Variants of a minibinder against a mitochondrial presequence protease

The target was the mitochondrial presequence protease from Botryosphaeriales, possibly a single domain of it: MLPTLSDVPTHHPDCCLSLSNSLFSTLSQILSPSKGPVLSIGAGSGLLEAILGSRDPIRTVEGVEVNSSVNKYLPEESSFVVGGTWDLCPRARDASVWVFVYPRVPALVERYFETFGQARLELAVFLGPKADWADFQCAFRVPGFTNAEIVEDCGLVPYEVMAVIRKEQADK

The starting design was a 74-residue minibinder: SEEALRRLNEKFRKVFLEVIREVYKDKLSEERLQRLLSEVAEEFTKIFERVKAEGLGKHEIYEEVFEVAKRLAQ

Structure prediction before any mutation:
């Protein structure tokens, strides 16, 4: 059962990131130009992802973990398991949006962008502590994507950050 | 390793003091703000020791430090 959210960012035991109604309204706005599947890399219990999917039921939201037993909230068909913590999920090739929630290893994020970033990716989002962002900034410098934008007032606690890169448009 | 943990503690301390400053800069006088920052800096060692003793994860450290800062700001 999904928790009831408020406007006050609050941590749930099943999610590293603080959760609020404002956070999901902001994510909905940021995601809206990109209609394709969302892949959350390092989904953990799947709580964030399940809430996201519940607010936009026609959008495909999928999660990746190394251990299927940690998933509590995503349907089995939306949860993908890789062989180890360094393995890339091939679903990333087909996703229009990647979300990295409290990622642990900058080199793994870099490998995702190097391997799949030029396929169908339109938008990538970092959600995690401000203290970690400096370690991941270089991985988020992706050819053909904008510089990372820090999203202010996004419904996170003050020590967390939302950073976004978008595929640059060829349109004139 | 002990050196890796020490570096992690220093990183958390620096970033969190900056966050605490931003949260309270418009709510406290500069004098009280400096006192708060000083007190929070002194508490980081205690929280680091609890991390070692209790095996707290990174997100739990951030939560604990922020709660300590809120209590000290009262």
């Amino acid at each position: 059962m999904l928790p009831t959210l408020s406007d006050v960012p609050t941590h749930h035991p099943d999610c590293c990131l603080s959760l609020s109604n404002s956070l999901f309204s902001t994510l909905s706005q940021i995601l809206s130009p990109s209609k394709g599947p969302v892949l959350s890399i390092g989904a953990g219990s799947g709580l964030l992802e399940a809430i996201l999917g519940s607010r936009d039921p026609i959008r495909t939201v999928e999660g990746v973990e190394v251990n299927s037993s940690v998933n509590k909230y995503l349907p089995e068909e939306s949860s993908f398991v890789v062989g180890g913590t360094w393995d890339l999920c091939p679903r990333a090739r087909d996703a229009s949006v990647w979300v990295f929630v409290y990622p642990r290893v900058p080199a793994l994020v870099e490998r995702y962008f190097e391997t799949f970033g030029q396929a169908r990716l339109e938008l990538a989002v970092f959600l995690g502590p401000k203290a970690d962002w400096a370690d991941f900034q270089c991985a988020f410098r992706v050819p053909g994507f904008t510089n990372a934008e820090i999203v202010e007032d996004c419904g996170l606690v003050p020590y967390e950050v939302m950073a976004v890169i978008r595929k640059e448009q060829a349109d004139k | 390793s002990e050196e890796a943990l020490r570096r992690l503690n220093e990183k958390f301390r620096k970033v969190f003091l900056e966050v605490i400053r931003e949260v309270y800069k418009d709510k406290l006088s500069e004098e009280r703000l400096q006192r708060l920052l000083s007190e929070v800096a002194e508490e980081f060692t205690k929280i680091f020791e609890r991390v070692k003793a209790e095996g707290l994860g990174k997100h739990e450290i951030y939560e604990e430090v922020f709660e300590v800062a809120k209590r000290l700001a009262q």

All structures and binding outcomes here were predicted by computer rather than measured.

1. The first trial examined Glu63 to Tyr in binder helix 3, where the glutamate lay against target His11. Predicted binding was greatly enhanced, and the variant became the running best. Tyr63 still met His11, while binder Lys11 gained a salt bridge and binder Tyr62 a hydrogen bond, both to target Asp132. A broad aromatic ring probably suited the histidine better and helped to seat the neighbouring contacts.

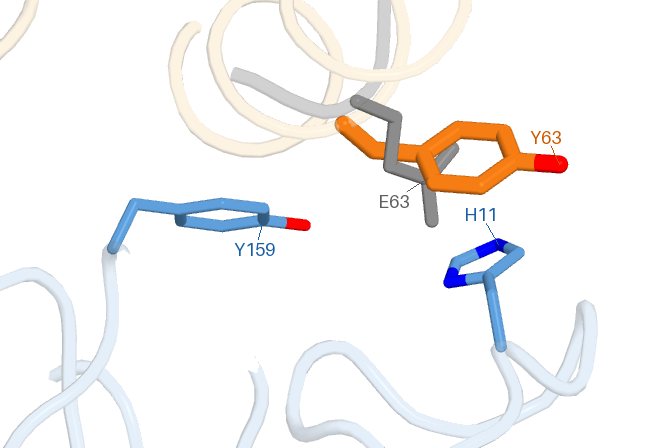
Glu63 to Tyr near target His11 and Tyr159, with the old side chain gray, the new one orange and target residues blue. Only one of the repeated predictions is pictured each time, with dashes for its possible hydrogen bonds; the text counts only contacts that most of the models share.

2. Binder Tyr62, in helix 3, touched target Pro129, Ala131 and Tyr159 and hydrogen-bonded to Asp132. Per the model, Tyr62 to Phe lowered affinity, so it was not kept. The new ring lost both the hydrogen bond and Ala131. Binder Phe12 reached that alanine, but binder Lys11 let go of it and of Asp132. Looser packing around Ala131 may have caused the setback.

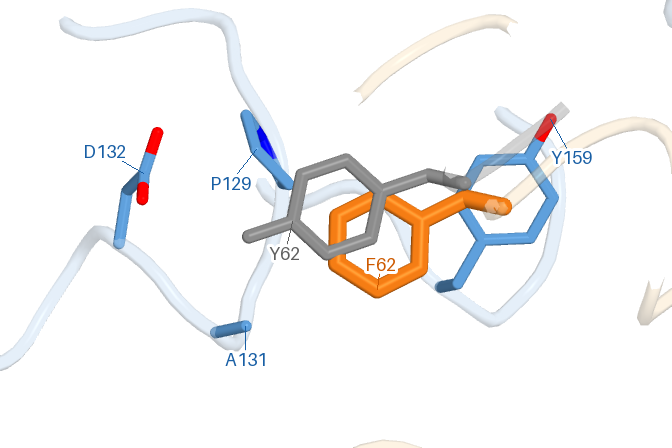
Tyr62 to Phe beside target Pro129, Ala131, Asp132 and Tyr159.

3. Tyr62 to Val replaced the same ring, which spanned target Pro129, Ala131, Asp132 and Tyr159, with a short branched side chain. In terms of predicted binding, this was a large step backward from the running best. The binder could no longer be placed reliably, and valine was presumably too small to fill the site.

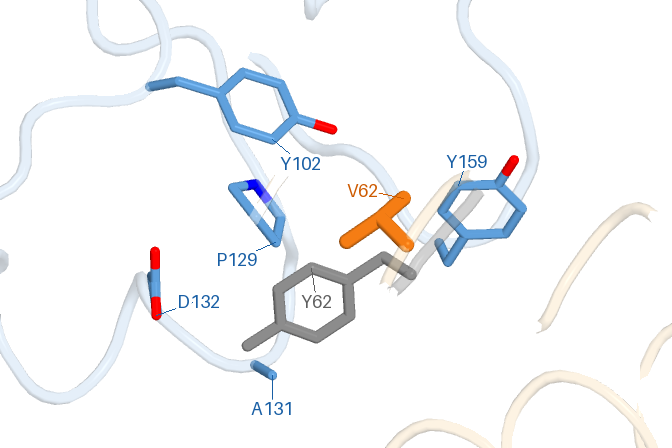
Tyr62 to Val among target Tyr102, Pro129, Ala131, Asp132 and Tyr159.

4. Binder Lys11, in helix 1, rested on target Ala131 and formed salt bridges with Asp132 and Asp135. Under the Lys11 to Val mutation, the modelled interaction was disfavoured, and lysine stayed. Valine only grazed Ala131, and the loss of a positive charge beside two aspartates was the likely cost.

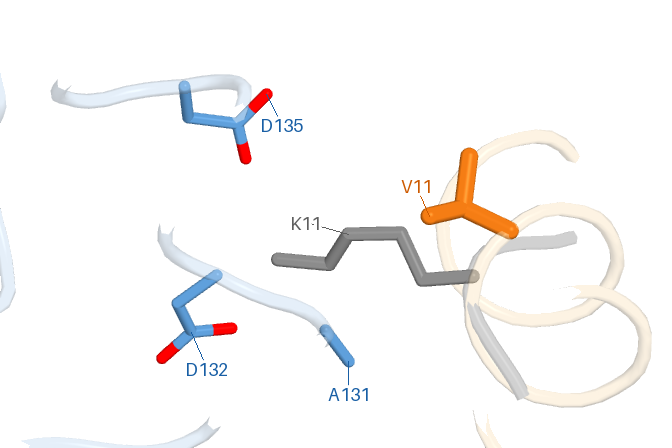
Lys11 to Val near target Ala131, Asp132 and Asp135.

5. Here Glu49 to Tyr was examined, at a position in binder helix 2 with no lasting target contact. Predicted binding was essentially unaffected, and the mutation was not kept. Tyrosine found no partner either. Binder Lys11 lost target Ala131 and Asp132, and binder Tyr62 lost its hydrogen bond, which suggested that those particular contacts were dispensable.

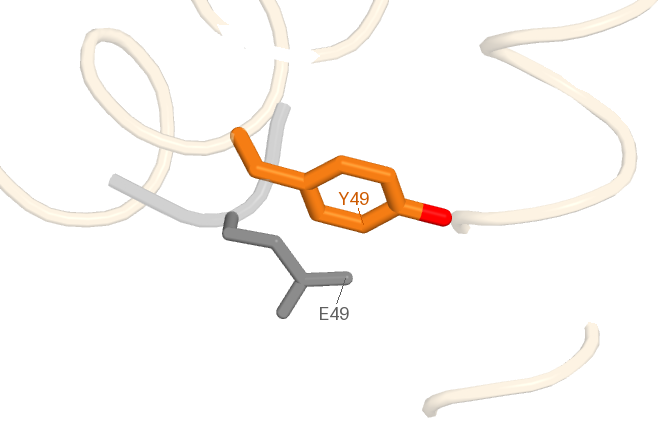
Glu49 to Tyr, with no target residue close enough to draw.

6. Binder Glu60, in helix 3, had no consistent contact with the target. According to the model, Glu60 to Met boosted affinity, and it joined Tyr63 in the running best. Methionine just brushed target His11. Its long, flexible, nonpolar chain may have extended the packing around the histidine, although so light a contact was thin evidence.

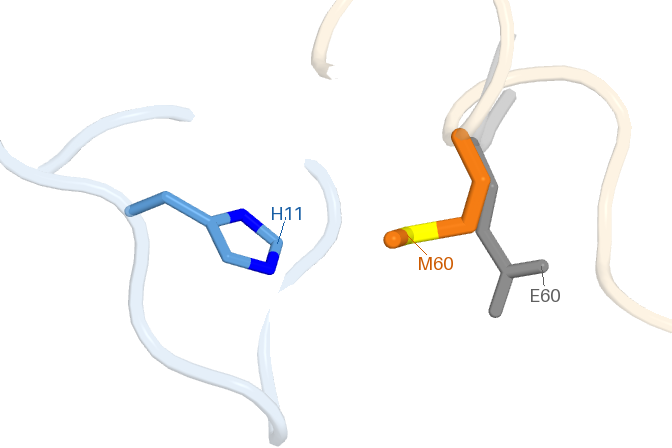
Glu60 to Met beside target His11.

7. Lys11 to Asp reversed the charge of the binder residue that touched target Ala131 and paired with Asp132 and Asp135. In computed binding, it fell far behind the running best. Asp11 held no stable contact, binder Val15 lost target Lys130, and binder Val19 lost target Pro158. Repulsion between the aspartates probably displaced helix 1, which would explain a heavier penalty than neutral valine had incurred.

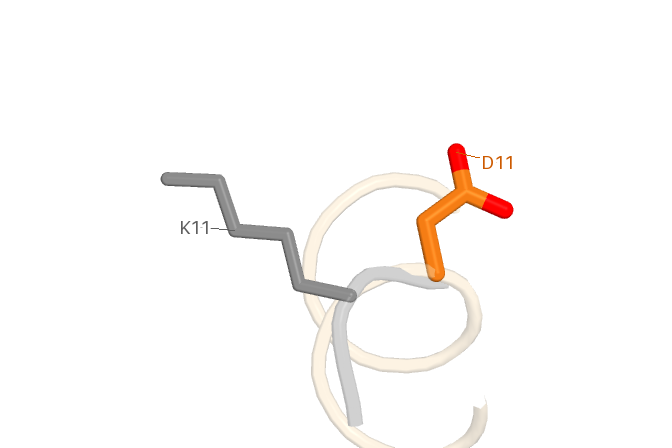
Lys11 to Asp, with the old binder laid onto the new pose and no target residue close enough to draw.

8. Binder Phe16, in helix 1, leaned on target Tyr159. Under the Phe16 to Glu variant, the predicted interaction was about the same, and phenylalanine was retained. Glutamate lay against target Ala131 instead, so one contact may have compensated for the other.

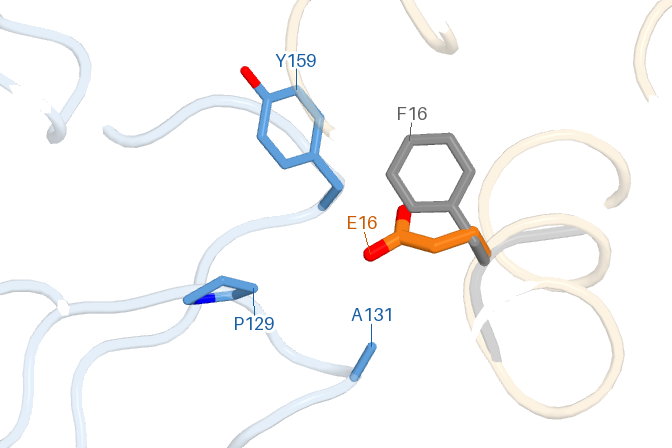
Phe16 to Glu near target Pro129, Ala131 and Tyr159.

9. This trial examined Val19 to Asn in binder helix 1, where valine sat against target Pro158 and Tyr159. Predicted binding was greatly diminished. Asparagine only skimmed target Lys130 and Tyr159. Binder Lys11 lost target Ala131 and Asp132, and binder Val15 lost Lys130, although binder Lys58 gained a salt bridge to Asp132. A polar amide was probably a poor match for the proline and tyrosine rings.

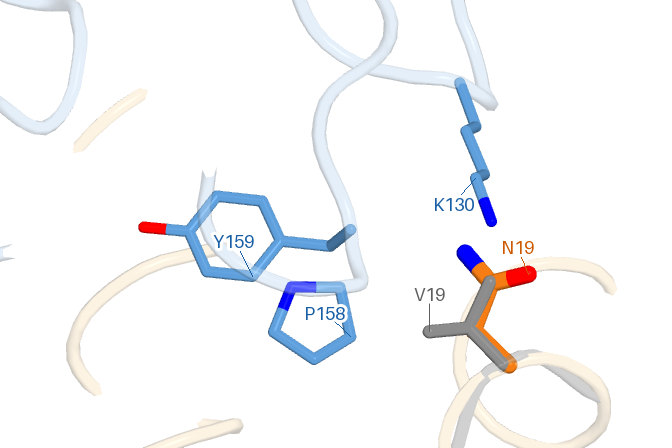
Val19 to Asn beside target Lys130, Pro158 and Tyr159.

10. Binder Ser38, in helix 2, made no persistent target contact. Per the model, Ser38 to Glu did not appreciably alter affinity, and the running best stood. Glutamate also went without a partner, consistent with this helix lying outside the interface.

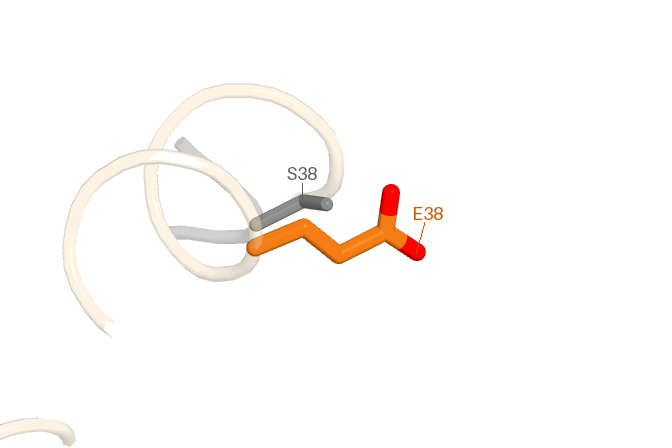
Ser38 to Glu, with no target residue near enough to show.

11. Tyr63 to Thr put a small polar residue in binder helix 3 where the ring had met target His11. For predicted binding, this was a long step backward from the running best. No dependable arrangement of the complex emerged. Because threonine also carries a hydroxyl, the result pointed to tyrosine's ring and reach as the useful features.

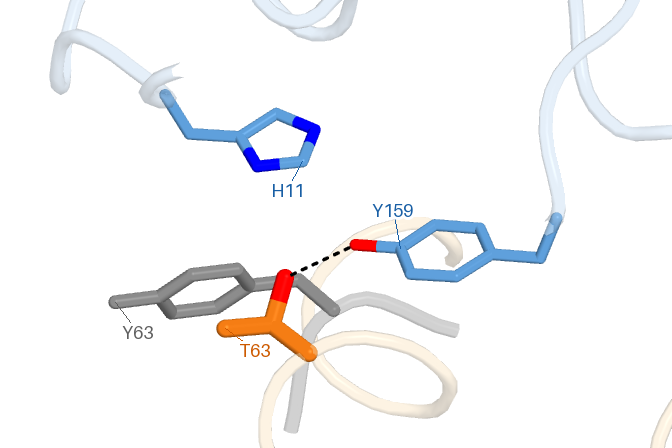
Tyr63 to Thr near target His11 and Tyr159.

12. Binder Phe66, in helix 3, pressed against target Pro158 and Tyr159. With Phe66 to Asn, the modelled interaction was strongly disfavoured. The binder's position became too uncertain to assign contacts, and the small amide probably could not replace a large nonpolar face against those two rings.

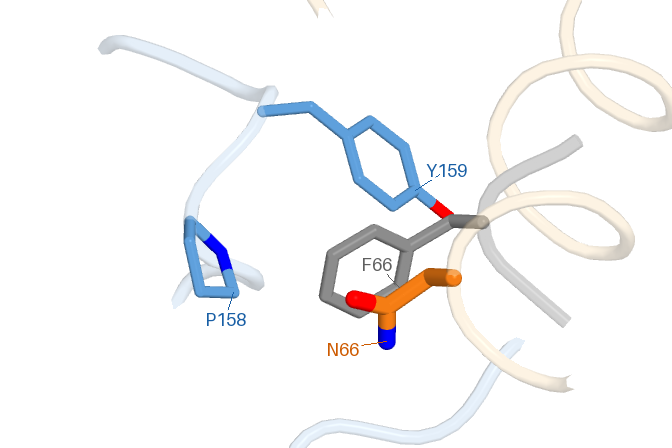
Phe66 to Asn beside target Pro158 and Tyr159.

13. Here Met60 to Ala was examined, shortening the binder side chain that lightly touched target His11. Predicted binding was diminished, so methionine stayed. Alanine made no lasting contact, though binder Lys58 gained a salt bridge to target Asp132. Methionine's advantage therefore seemed to depend on its reach, beyond merely removing the original glutamate's charge.

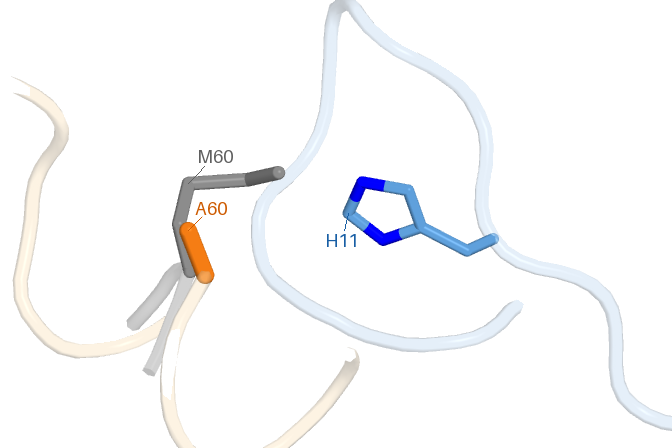
Met60 to Ala near target His11.

14. Phe66 to Leu kept a nonpolar side chain where the binder's ring had covered target Pro158 and Tyr159. By the model's estimate, it lowered affinity sharply. As with asparagine, the complex could not be modelled with confidence. Hydrophobicity alone appeared insufficient, and the site probably needed the size or flatness of an aromatic ring.

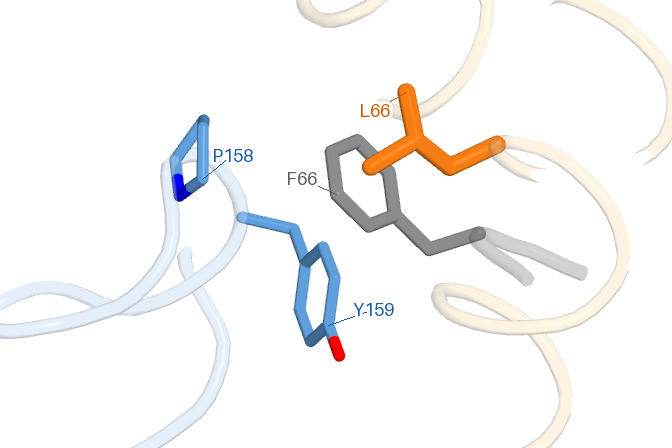
Phe66 to Leu beside target Pro158 and Tyr159.

15. Binder Val15, in helix 1, nestled against target Lys130 and Ala131. In terms of predicted binding, Val15 to Glu was a major loss relative to the running best. Glutamate scarcely reached Ala131, binder Val19 traded target Pro158 for Lys130, and binder Lys11 lost target Ala131 and Asp132. The longer, charged side chain probably fitted poorly and shifted the helix, despite the target lysine nearby.

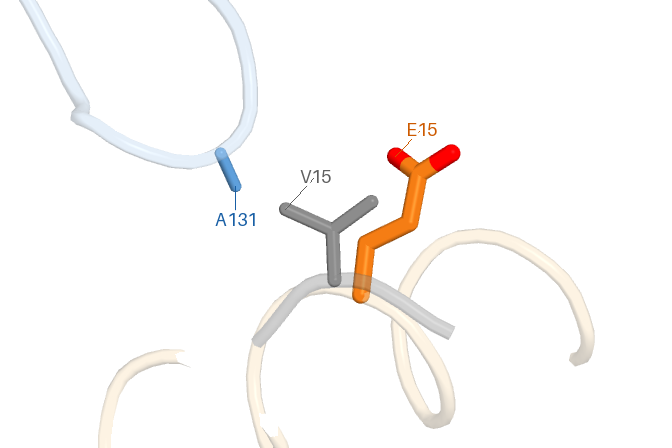
Val15 to Glu near target Ala131, with the old binder laid onto the new pose.

16. Phe16 to Leu exchanged a binder ring that touched target Tyr159 for an aliphatic group. Under this variant, the computed interaction was heavily disfavoured. Leucine still met Tyr159, while target Ala131 and Asp132 lost binder Lys11 and gained binder Phe12 and Lys58, respectively. These contacts did not explain why leucine fared so much worse than glutamate.

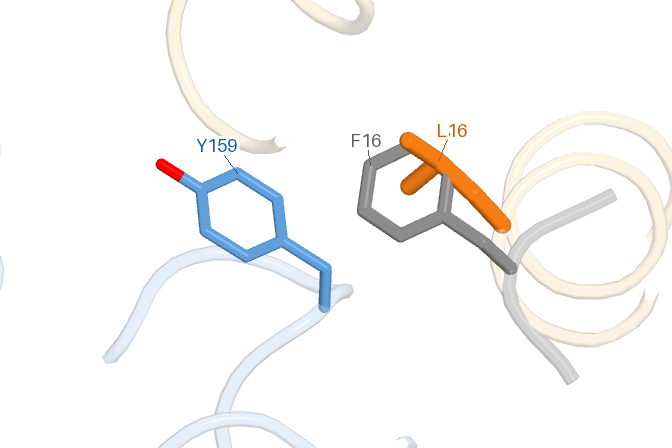
Phe16 to Leu beside target Tyr159.

17. Here Tyr62 to Phe was examined with Met60 in place. The binder's tyrosine touched target Pro129, Ala131 and Tyr159 and hydrogen-bonded to Asp132. Predicted binding was enhanced, and the variant became the running best. Phe62 lost the hydrogen bond but this time kept all three packing partners. Binder Lys11 again left Ala131 and Asp132, and binder Phe12 again reached Ala131, but now binder Lys58 formed a salt bridge with Asp132. Fuller packing and a replacement partner for the aspartate may explain the reversal from trial 2, whose variant differed only at position 60.

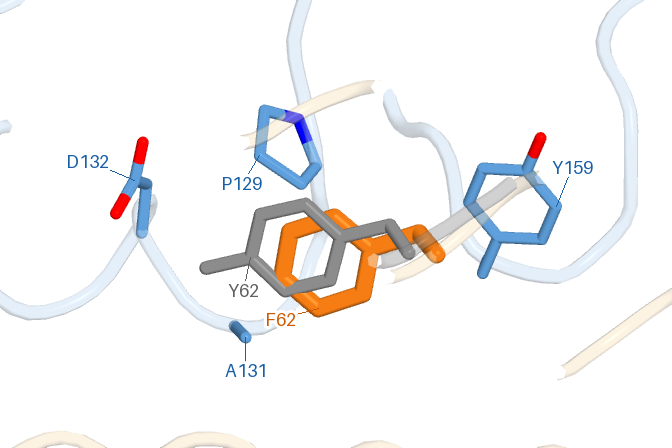
Tyr62 to Phe among target Pro129, Ala131, Asp132 and Tyr159.

18. Val15 to Leu enlarged the binder side chain lying against target Lys130 and Ala131. Per the model, it reduced affinity greatly, and valine was kept. No trustworthy placement of the binder was obtained. Together with the glutamate result, this suggested that the site had little room for a longer side chain.

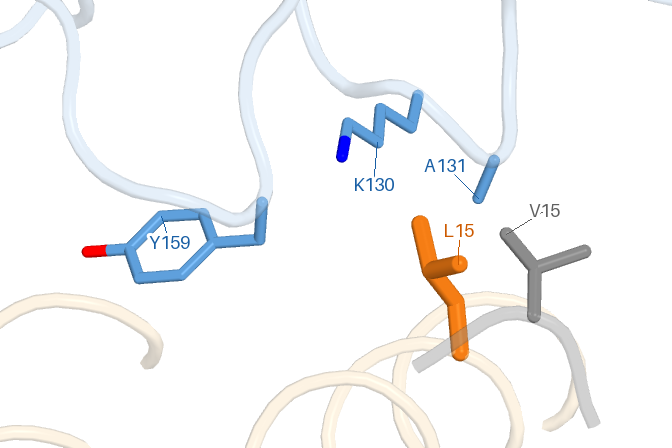
Val15 to Leu near target Lys130, Ala131 and Tyr159.

The best design overall came from trial 17 and carried Glu60 to Met, Tyr62 to Phe and Glu63 to Tyr. It was predicted to bind far better than the start, and its interface was modelled with confidence.

Its sequence was: SEEALRRLNEKFRKVFLEVIREVYKDKLSEERLQRLLSEVAEEFTKIFERVKAEGLGKHMIFYEVFEVAKRLAQ

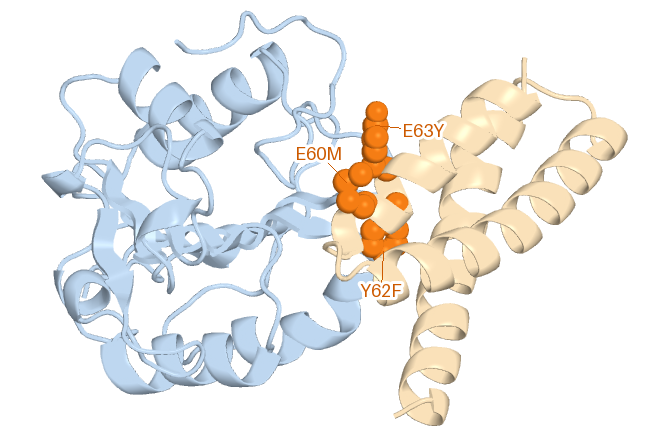
The final complex, with the target pale blue, the binder pale orange and the side chains that differ from the start as orange spheres.

The predictions favoured a binder that used helices 1 and 3 to cover target Pro129, Ala131, Pro158 and Tyr159 with closely fitted nonpolar groups. On helix 3, they called for aromatic rings at positions 62 and 66, with Tyr63 and, less critically, the long Met60 facing target His11. Phenylalanine outranked tyrosine at 62 only when Met60 was present. On helix 1, they favoured compact valines at 15 and 19, and a positive Lys11 near target Asp135. In the best design, binder Lys58 also paired with target Asp132, binder His59 touched target Cys16 and Tyr102, and binder Phe12 and Val23 added packing, but these positions were never varied.

The predictions weighed against removing or reversing the charge at binder position 11, lengthening 15, making 19 polar, or giving up the rings at 62, 63 and 66. Position 16 tolerated glutamate but not leucine, so a seemingly conservative mutation was not necessarily safe. Mutations at 38 and 49, in helix 2, brought no predicted benefit.